User: The target is isochorismatase hydrolase from Carnobacteriaceae: MLFVIDMQNDFVDEDKGMLSVTNAEKLVPKIINKIQEQDEKGEPVYYTLNQHELEDDDRSNQEKQWGLALFGPLKEALKKHKAIKKKFHSISPEDAAGLRSQYEDDPDRVIEFVGVETNVCVLSNAIMLHNSFPLATITVFKDLCAGSTEKLHNEALDVLESLKIEIH

The starting nanobody, numbered sequentially along its chain, is: EVQLVESGGGVVQPGGSLRLSCAASGFSISIIDVSWVRQAPGKGPEWVSWIEHYHRKIFYADSVKGRFTISRDNSKNTLYLQMNSLRPEDTALYYCATDMTDMSGIDSSSQGTLVTVSS

Modelled complex:
Amino acid sequence: MLFVIDMQNDFVDEDKGMLSVTNAEKLVPKIINKIQEQDEKGEPVYYTLNQHELEDDDRSNQEKQWGLALFGPLKEALKKHKAIKKKFHSISPEDAAGLRSQYEDDPDRVIEFVGVETNVCVLSNAIMLHNSFPLATITVFKDLCAGSTEKLHNEALDVLESLKIEIH
Amino acid sequence: EVQLVESGGGVVQPGGSLRLSCAASGFSISIIDVSWVRQAPGKGPEWVSWIEHYHRKIFYADSVKGRFTISRDNSKNTLYLQMNSLRPEDTALYYCATDMTDMSGIDSSSQGTLVTVSS
Repeated sequence: MLFVIDMQNDFVDEDKGMLSVTNAEKLVPKIINKIQEQDEKGEPVYYTLNQHELEDDDRSNQEKQWGLALFGPLKEALKKHKAIKKKFHSISPEDAAGLRSQYEDDPDRVIEFVGVETNVCVLSNAIMLHNSFPLATITVFKDLCAGSTEKLHNEALDVLESLKIEIH
Repeated sequence: EVQLVESGGGVVQPGGSLRLSCAASGFSISIIDVSWVRQAPGKGPEWVSWIEHYHRKIFYADSVKGRFTISRDNSKNTLYLQMNSLRPEDTALYYCATDMTDMSGIDSSSQGTLVTVSS
């Protein structure tokens, strides 16, 4: 199963995003290709939507809602897939437990992560799902993730690898 | 009535070119973000390209990058997909799509336009 982490306008849009992540726009065609590969396999796809409220954000309510929405091309690619809304770095323990009750923890299960930020929400969700599915293989796609900086991106990947999470 | 209507499909030899149109009626094409999507016979939908209405950000699938160009003509209320260096694997039904949850009141019920690339 695939998790697409926080590919929202505020994180992805280099021009208008309030929290834009360097190189996040460049991930978009590659992430769409990965989603299409999952669709062809019949594998589940989920995407997270961070429900951030920024201090000192003087944008209109419409602009704030734009910031919370998926980056444009991903809207079509994720249209038939389920969103998981979250207010913190990972999905809630309740949502993780819901997934664990819906899916068997199986040594053959692969749970894959793409999106932003490598060192924040990708890291946090990979750990959350690893704890929820201890038998599954957890994989983070390094070339389909972007971090706060290149250094933090690489450091987060090192931490994930030390936790026996696969880095592709 | 609000509609998106595709046209410009046809039969073309490998290496040929076609220009597809996505004509809007009942609203301005300048107020929506649009994807081109294609569906080959017996396959699922494949995203091709996307254009943002305000900032002219444009994205392409890797399989078409460098060969296809998306554009917009606001005076004709029409989006275009210029397809060059066509290959047999480009054979598909092509349609334009929008995310209606962001553009309240627009229903992209489209029939698509068929592109066949064969000798």

Reply: Every structure and every shift in binding described here is predicted rather than measured.

User: Does threonine in place of the binder's Arg56 compromise binding relative to the starting design?

Reply: No, it is a predicted improvement, and the change is kept. The starting design has no reliable placement on the target, whereas this variant does. Thr56 itself makes no lasting contact, so the contacts do not explain the gain. Removing a long, positive side chain may help its neighbours settle against the target.

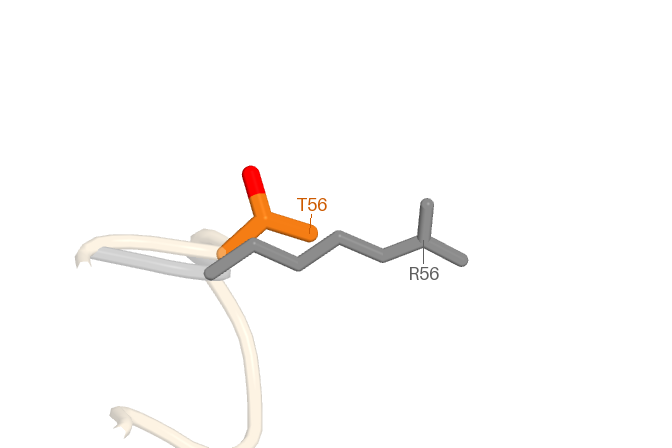
Threonine in place of the binder's Arg56, with no target residue near enough to draw; close-ups show the old side chain in gray, the new one in orange and target residues in blue. Only one of the repeated predictions is pictured each time, with dashes for its possible hydrogen bonds; the text goes by what most predictions agree on, which may be fewer bonds.

User: Would asparagine in place of the binder's Asp99 give me a better binder than I have now?

Reply: No, it is predicted to give a far worse one. Asp99 rests against the target's Lys75 and forms a salt bridge with it. Asparagine is similar in size but uncharged, and the variant has no dependable bound position. The lost negative charge may matter, though this does not show that the bridge itself is essential. Asp99 stays.

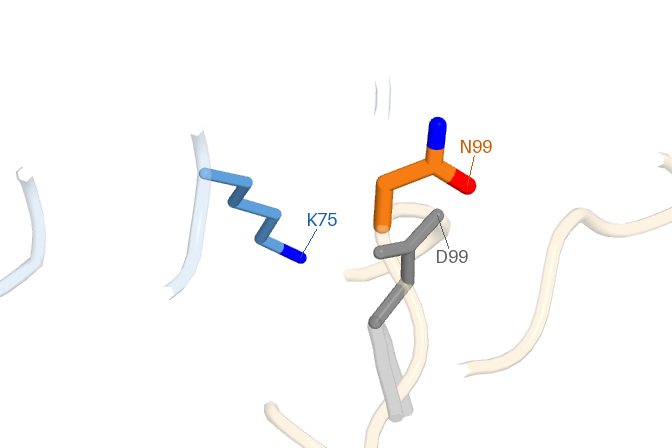
Asparagine in place of the binder's Asp99, with the target's Lys75.

User: Are proline in place of the binder's Trp50 and glycine in place of its Phe59 favourable together?

Reply: No, the pair is computed to be strongly unfavourable and is dropped. Trp50 lies against the target's Gly72 and Pro73, while Phe59 covers the target's Glu25, Pro29, Phe71 and Pro73. Without these aromatic rings, no convincing complex emerges. Lost packing is a likely cause, and proline may also distort the strand, but the changes cannot be judged separately here.

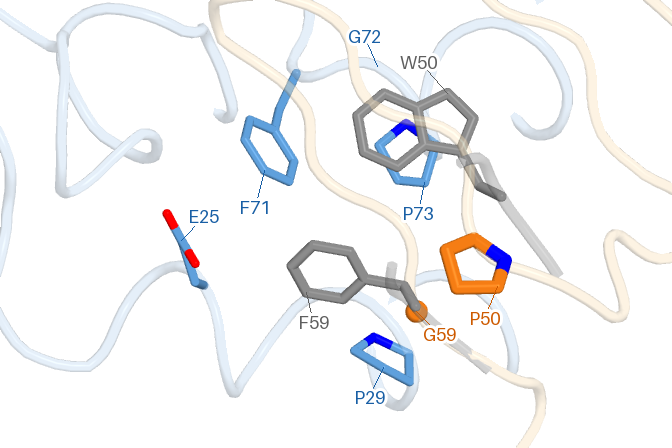
Proline in place of the binder's Trp50 and glycine in place of its Phe59, overlaid on the earlier pose, with the target's Glu25, Pro29, Phe71, Gly72 and Pro73.

User: Does arginine in place of the binder's Phe59 compromise binding relative to the best design so far?

Reply: Yes, it severely compromises predicted binding, so Phe59 stays. Arginine could in principle pair with the target's Glu25, yet the variant finds no reliable position. The target's Pro29, Phe71 and Pro73 form a nonpolar patch, which probably suits a phenyl ring much better than a charged group.

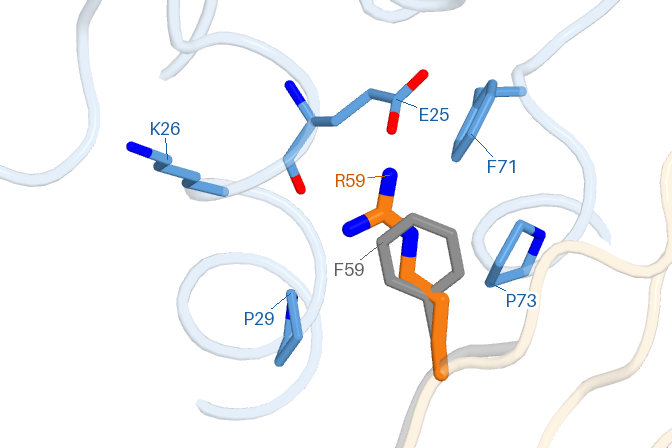
Arginine in place of the binder's Phe59, overlaid on the earlier pose, with the target's Glu25, Lys26, Pro29, Phe71 and Pro73.

User: Would ordering glycine in place of the binder's Thr101 give me a better binder?

Reply: No, an equivalent binder is expected, and the change is not adopted. Neither residue touches the target consistently, which suggests that this side chain contributes little.

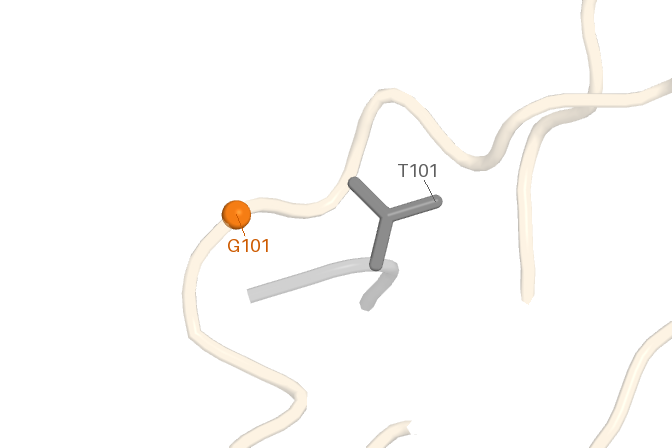
Glycine in place of the binder's Thr101, with the old binder overlaid on the new pose and no target residue near enough to draw.

User: Could you say whether asparagine in place of the binder's Lys57, with lysine in place of its Ile58, is favourable?

Reply: It is very unfavourable in the predictions, and neither change is kept. Lys57 forms salt bridges with the target's Asp15 and Glu25, whereas Ile58 has no regular partner on the target. The variant cannot be placed with confidence. A lysine one step along a strand usually points the opposite way, so it probably cannot take over those bridges, although either change could be responsible.

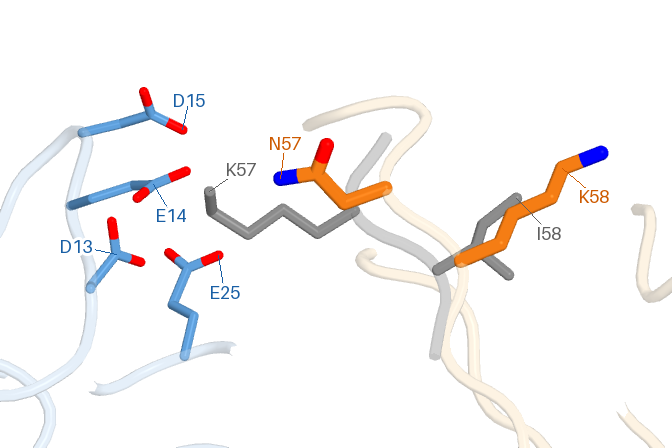
Asparagine in place of the binder's Lys57 and lysine in place of its Ile58, overlaid on the earlier pose, with the target's Asp13, Glu14, Asp15 and Glu25.

User: Does methionine in place of the binder's Trp50 compromise binding?

Reply: Yes, modelled binding is far worse, and Trp50 stays. Its broad, flat ring lies on the target's Gly72 and Pro73, and with methionine there is no trustworthy bound arrangement. Glycine leaves the backbone exposed for a ring to cover, so shape and area probably matter here as well as nonpolar character.

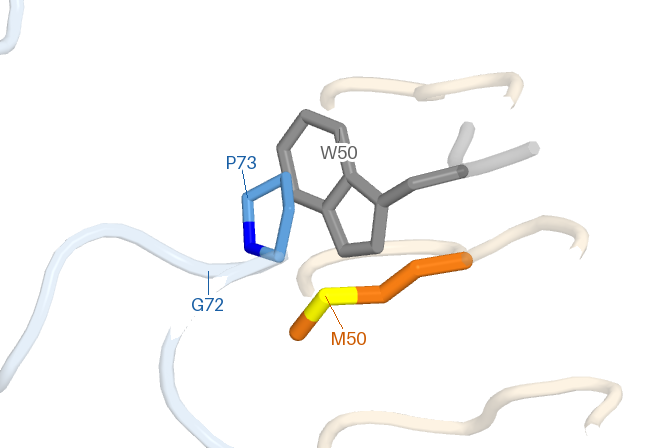
Methionine in place of the binder's Trp50, with the target's Gly72 and Pro73.

User: Would lysine in place of the binder's Tyr54 give me a better binder than I have now?

Reply: Yes, it is predicted to, and this variant becomes the best design so far. Neither tyrosine nor lysine holds a contact with the target here. Elsewhere, the binder's Asp62 gains a salt bridge with the target's Lys30, while the binder's Asp99 loses its bridge with the target's Lys75. The benefit may come indirectly, from a small shift in how the binder sits. Evidently the Asp99 bridge is dispensable in this setting.

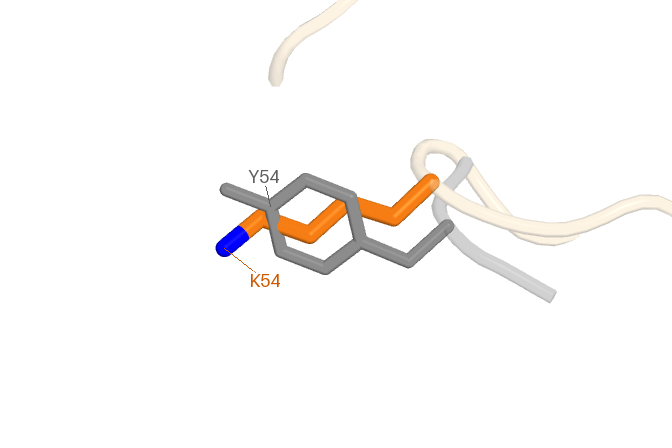
Lysine in place of the binder's Tyr54, with no target residue near enough to draw.

User: Are glutamate in place of the binder's Ile31 and aspartate in place of its Met103 favourable for binding?

Reply: Yes, together they are computed to be favourable, and both are carried forward. Neither position engages the target steadily before or after, but the salt bridge between the binder's Asp99 and the target's Lys75 returns. The added negative charge might encourage that pairing, though neither change can be credited alone.

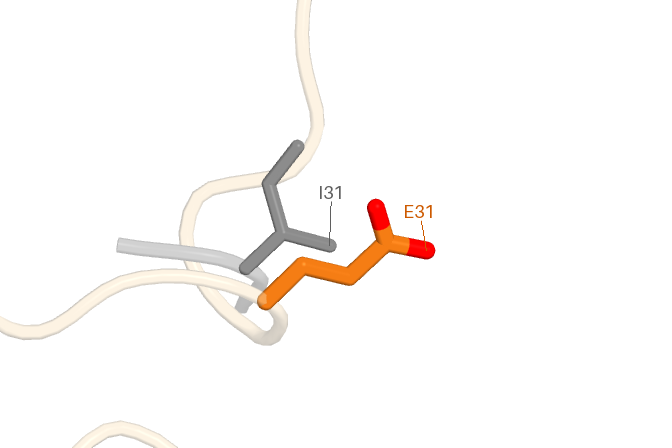
Glutamate in place of the binder's Ile31, with no target residue near enough to draw.

User: Does leucine in place of the binder's Phe59 compromise binding relative to the best design so far?

Reply: Yes, predicted binding is worse, so Phe59 remains. Leucine still touches the target's Phe71 and Pro73 and picks up its Val28, but gives up its Glu25 and Pro29. The backbone hydrogen bond between the binder's Trp47 and the target's Gln36 also disappears. Leucine costs less than arginine does, plausibly because it is nonpolar, but it seems too small to span the patch.

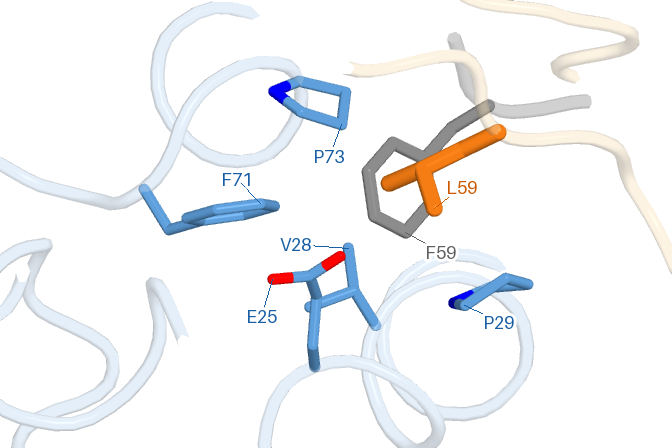
Leucine in place of the binder's Phe59, with the target's Glu25, Val28, Pro29, Phe71 and Pro73.

User: Would ordering phenylalanine in place of the binder's Trp50, plus arginine in place of its Lys57, give me a better binder?

Reply: No, a far worse binder is expected, and both changes are left behind. In the best design so far, Trp50 covers the target's Gly72 and Pro73, while Lys57 now bridges to the target's Asp13, Asp15 and Glu25 and leans on its Phe71. Although the changes preserve an aromatic ring and a positive charge, the variant has no clear place on the target. It does not reveal which change does the damage.

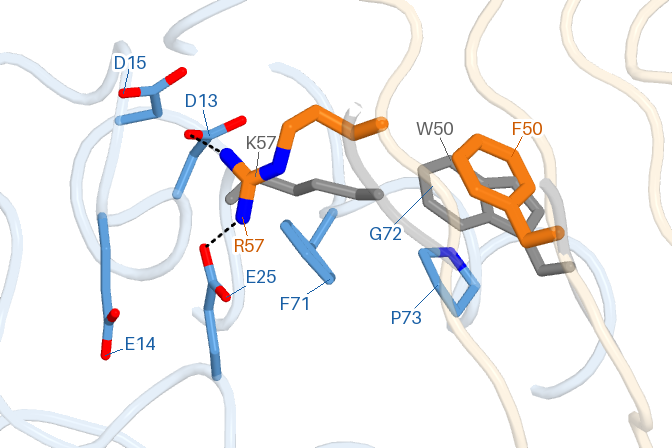
Phenylalanine in place of the binder's Trp50 and arginine in place of its Lys57, with the target's Asp13, Glu14, Asp15, Glu25, Phe71, Gly72 and Pro73.

User: Is asparagine in place of the binder's Ser104 a favourable change?

Reply: It is predicted to be neutral, neither favourable nor harmful, and Ser104 stays. Both residues are small and polar, and neither keeps in contact with the target, which fits the lack of effect.

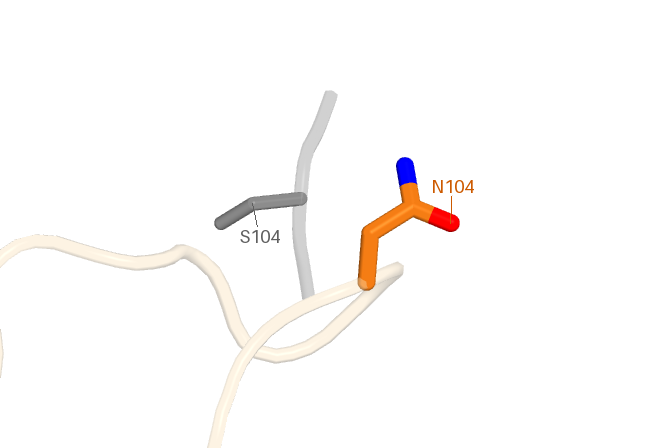
Asparagine in place of the binder's Ser104, with no target residue near enough to draw.

User: Does lysine in place of the binder's Phe59 compromise binding?

Reply: Yes, computed binding suffers greatly, and the change is not kept. Phenylalanine spreads across the target's Glu25, Pro29, Phe71 and Pro73, whereas the lysine variant has no well-defined bound position. As with arginine, a flexible, charged side chain appears a poor match for this mostly nonpolar surface, despite the nearby glutamate.

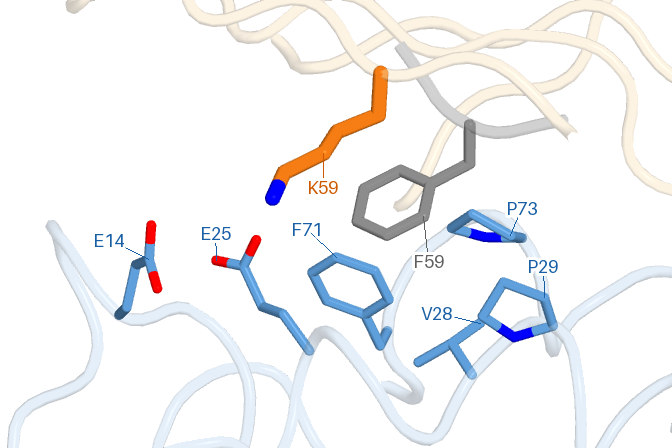
Lysine in place of the binder's Phe59, with the target's Glu14, Glu25, Val28, Pro29, Phe71 and Pro73.

User: Would arginine in place of the binder's Lys57, on its own, give me a better binder?

Reply: No, the prediction is a far worse binder, so Lys57 stays. Lysine reaches the target's Asp13, Asp15 and Glu25 while lying against its Phe71, but arginine yields no reliable complex. Its wider, flat charged group may not fit where lysine's compact tip does. This change is enough to account for the earlier loss alongside phenylalanine in place of Trp50, whose own effect remains unknown.

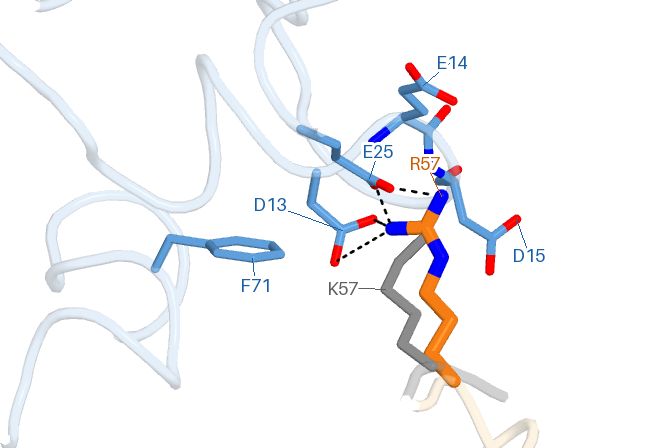
Arginine in place of the binder's Lys57, with the target's Asp13, Glu14, Asp15, Glu25 and Phe71.

User: Could you say whether glycine in place of the binder's Phe59 is favourable by itself?

Reply: It is strongly unfavourable for modelled binding, and Phe59 is retained. Glycine has no side chain to lay against the target's Glu25, Pro29, Phe71 and Pro73, and the binder's placement becomes uncertain. Lost packing is the likely reason, perhaps with added backbone flexibility. The large loss therefore occurs even without proline in place of the binder's Trp50.

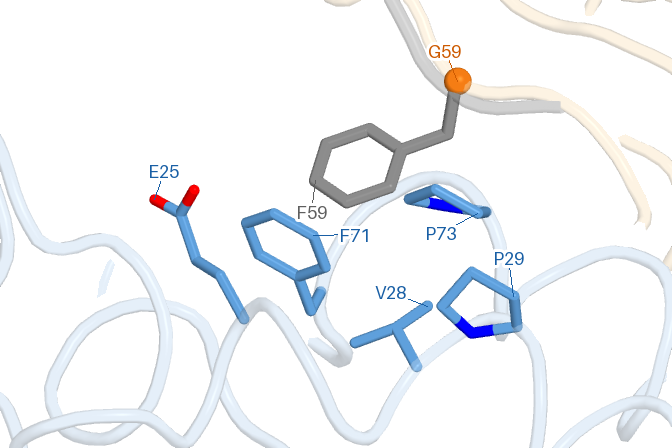
Glycine in place of the binder's Phe59, overlaid on the earlier pose, with the target's Glu25, Val28, Pro29, Phe71 and Pro73.

User: Which design is best overall?

Reply: It is the nanobody with threonine in place of Arg56, lysine in place of Tyr54, glutamate in place of Ile31 and aspartate in place of Met103. It is predicted to bind far better than the starting design, with moderate confidence in the interface.

Its sequence is: EVQLVESGGGVVQPGGSLRLSCAASGFSISEIDVSWVRQAPGKGPEWVSWIEHKHTKIFYADSVKGRFTISRDNSKNTLYLQMNSLRPEDTALYYCATDMTDDSGIDSSSQGTLVTVSS

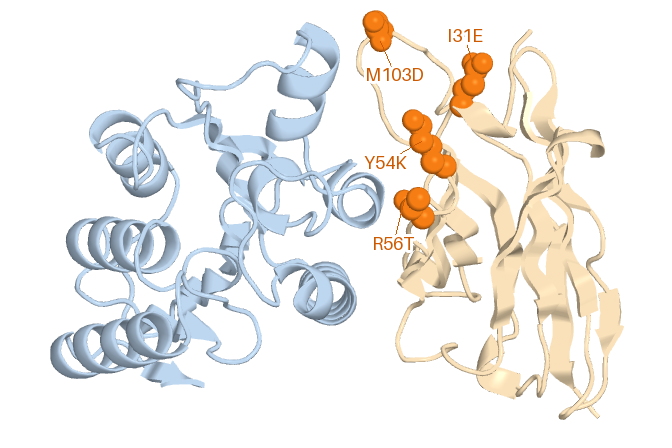
The whole final complex, with the target in pale blue, the binder in pale orange and side chains that differ from the start as orange spheres.

User: What does this target want from a binder?

Reply: The predictions favour aromatic packing around the target's Pro73, flanked by complementary charges. The binder's Phe59 covers the patch that includes the target's Pro29 and Phe71, and the binder's Trp50 lies over the target's Gly72 and Pro73. The binder's Trp47, never varied, rests on the target's Pro29, Ile32 and Pro73 and makes a backbone hydrogen bond to its Gln36.

Among the charges, they favour lysine specifically at binder position 57, facing the target's Asp13, Asp15 and Glu25. The binder's Asp62 and Asp99 pair with the target's Lys30 and Lys75, respectively. The binder's Glu52 sits near the target's like-charged Asp13, a possible repulsion that no variant tests.

The predictions argue against smaller or positively charged residues at binder position 59, methionine at 50, arginine at 57 and asparagine at 99. They favour preserving that core and exploring around it, since every predicted gain comes from polar or charged replacements at positions with no lasting target contact of their own.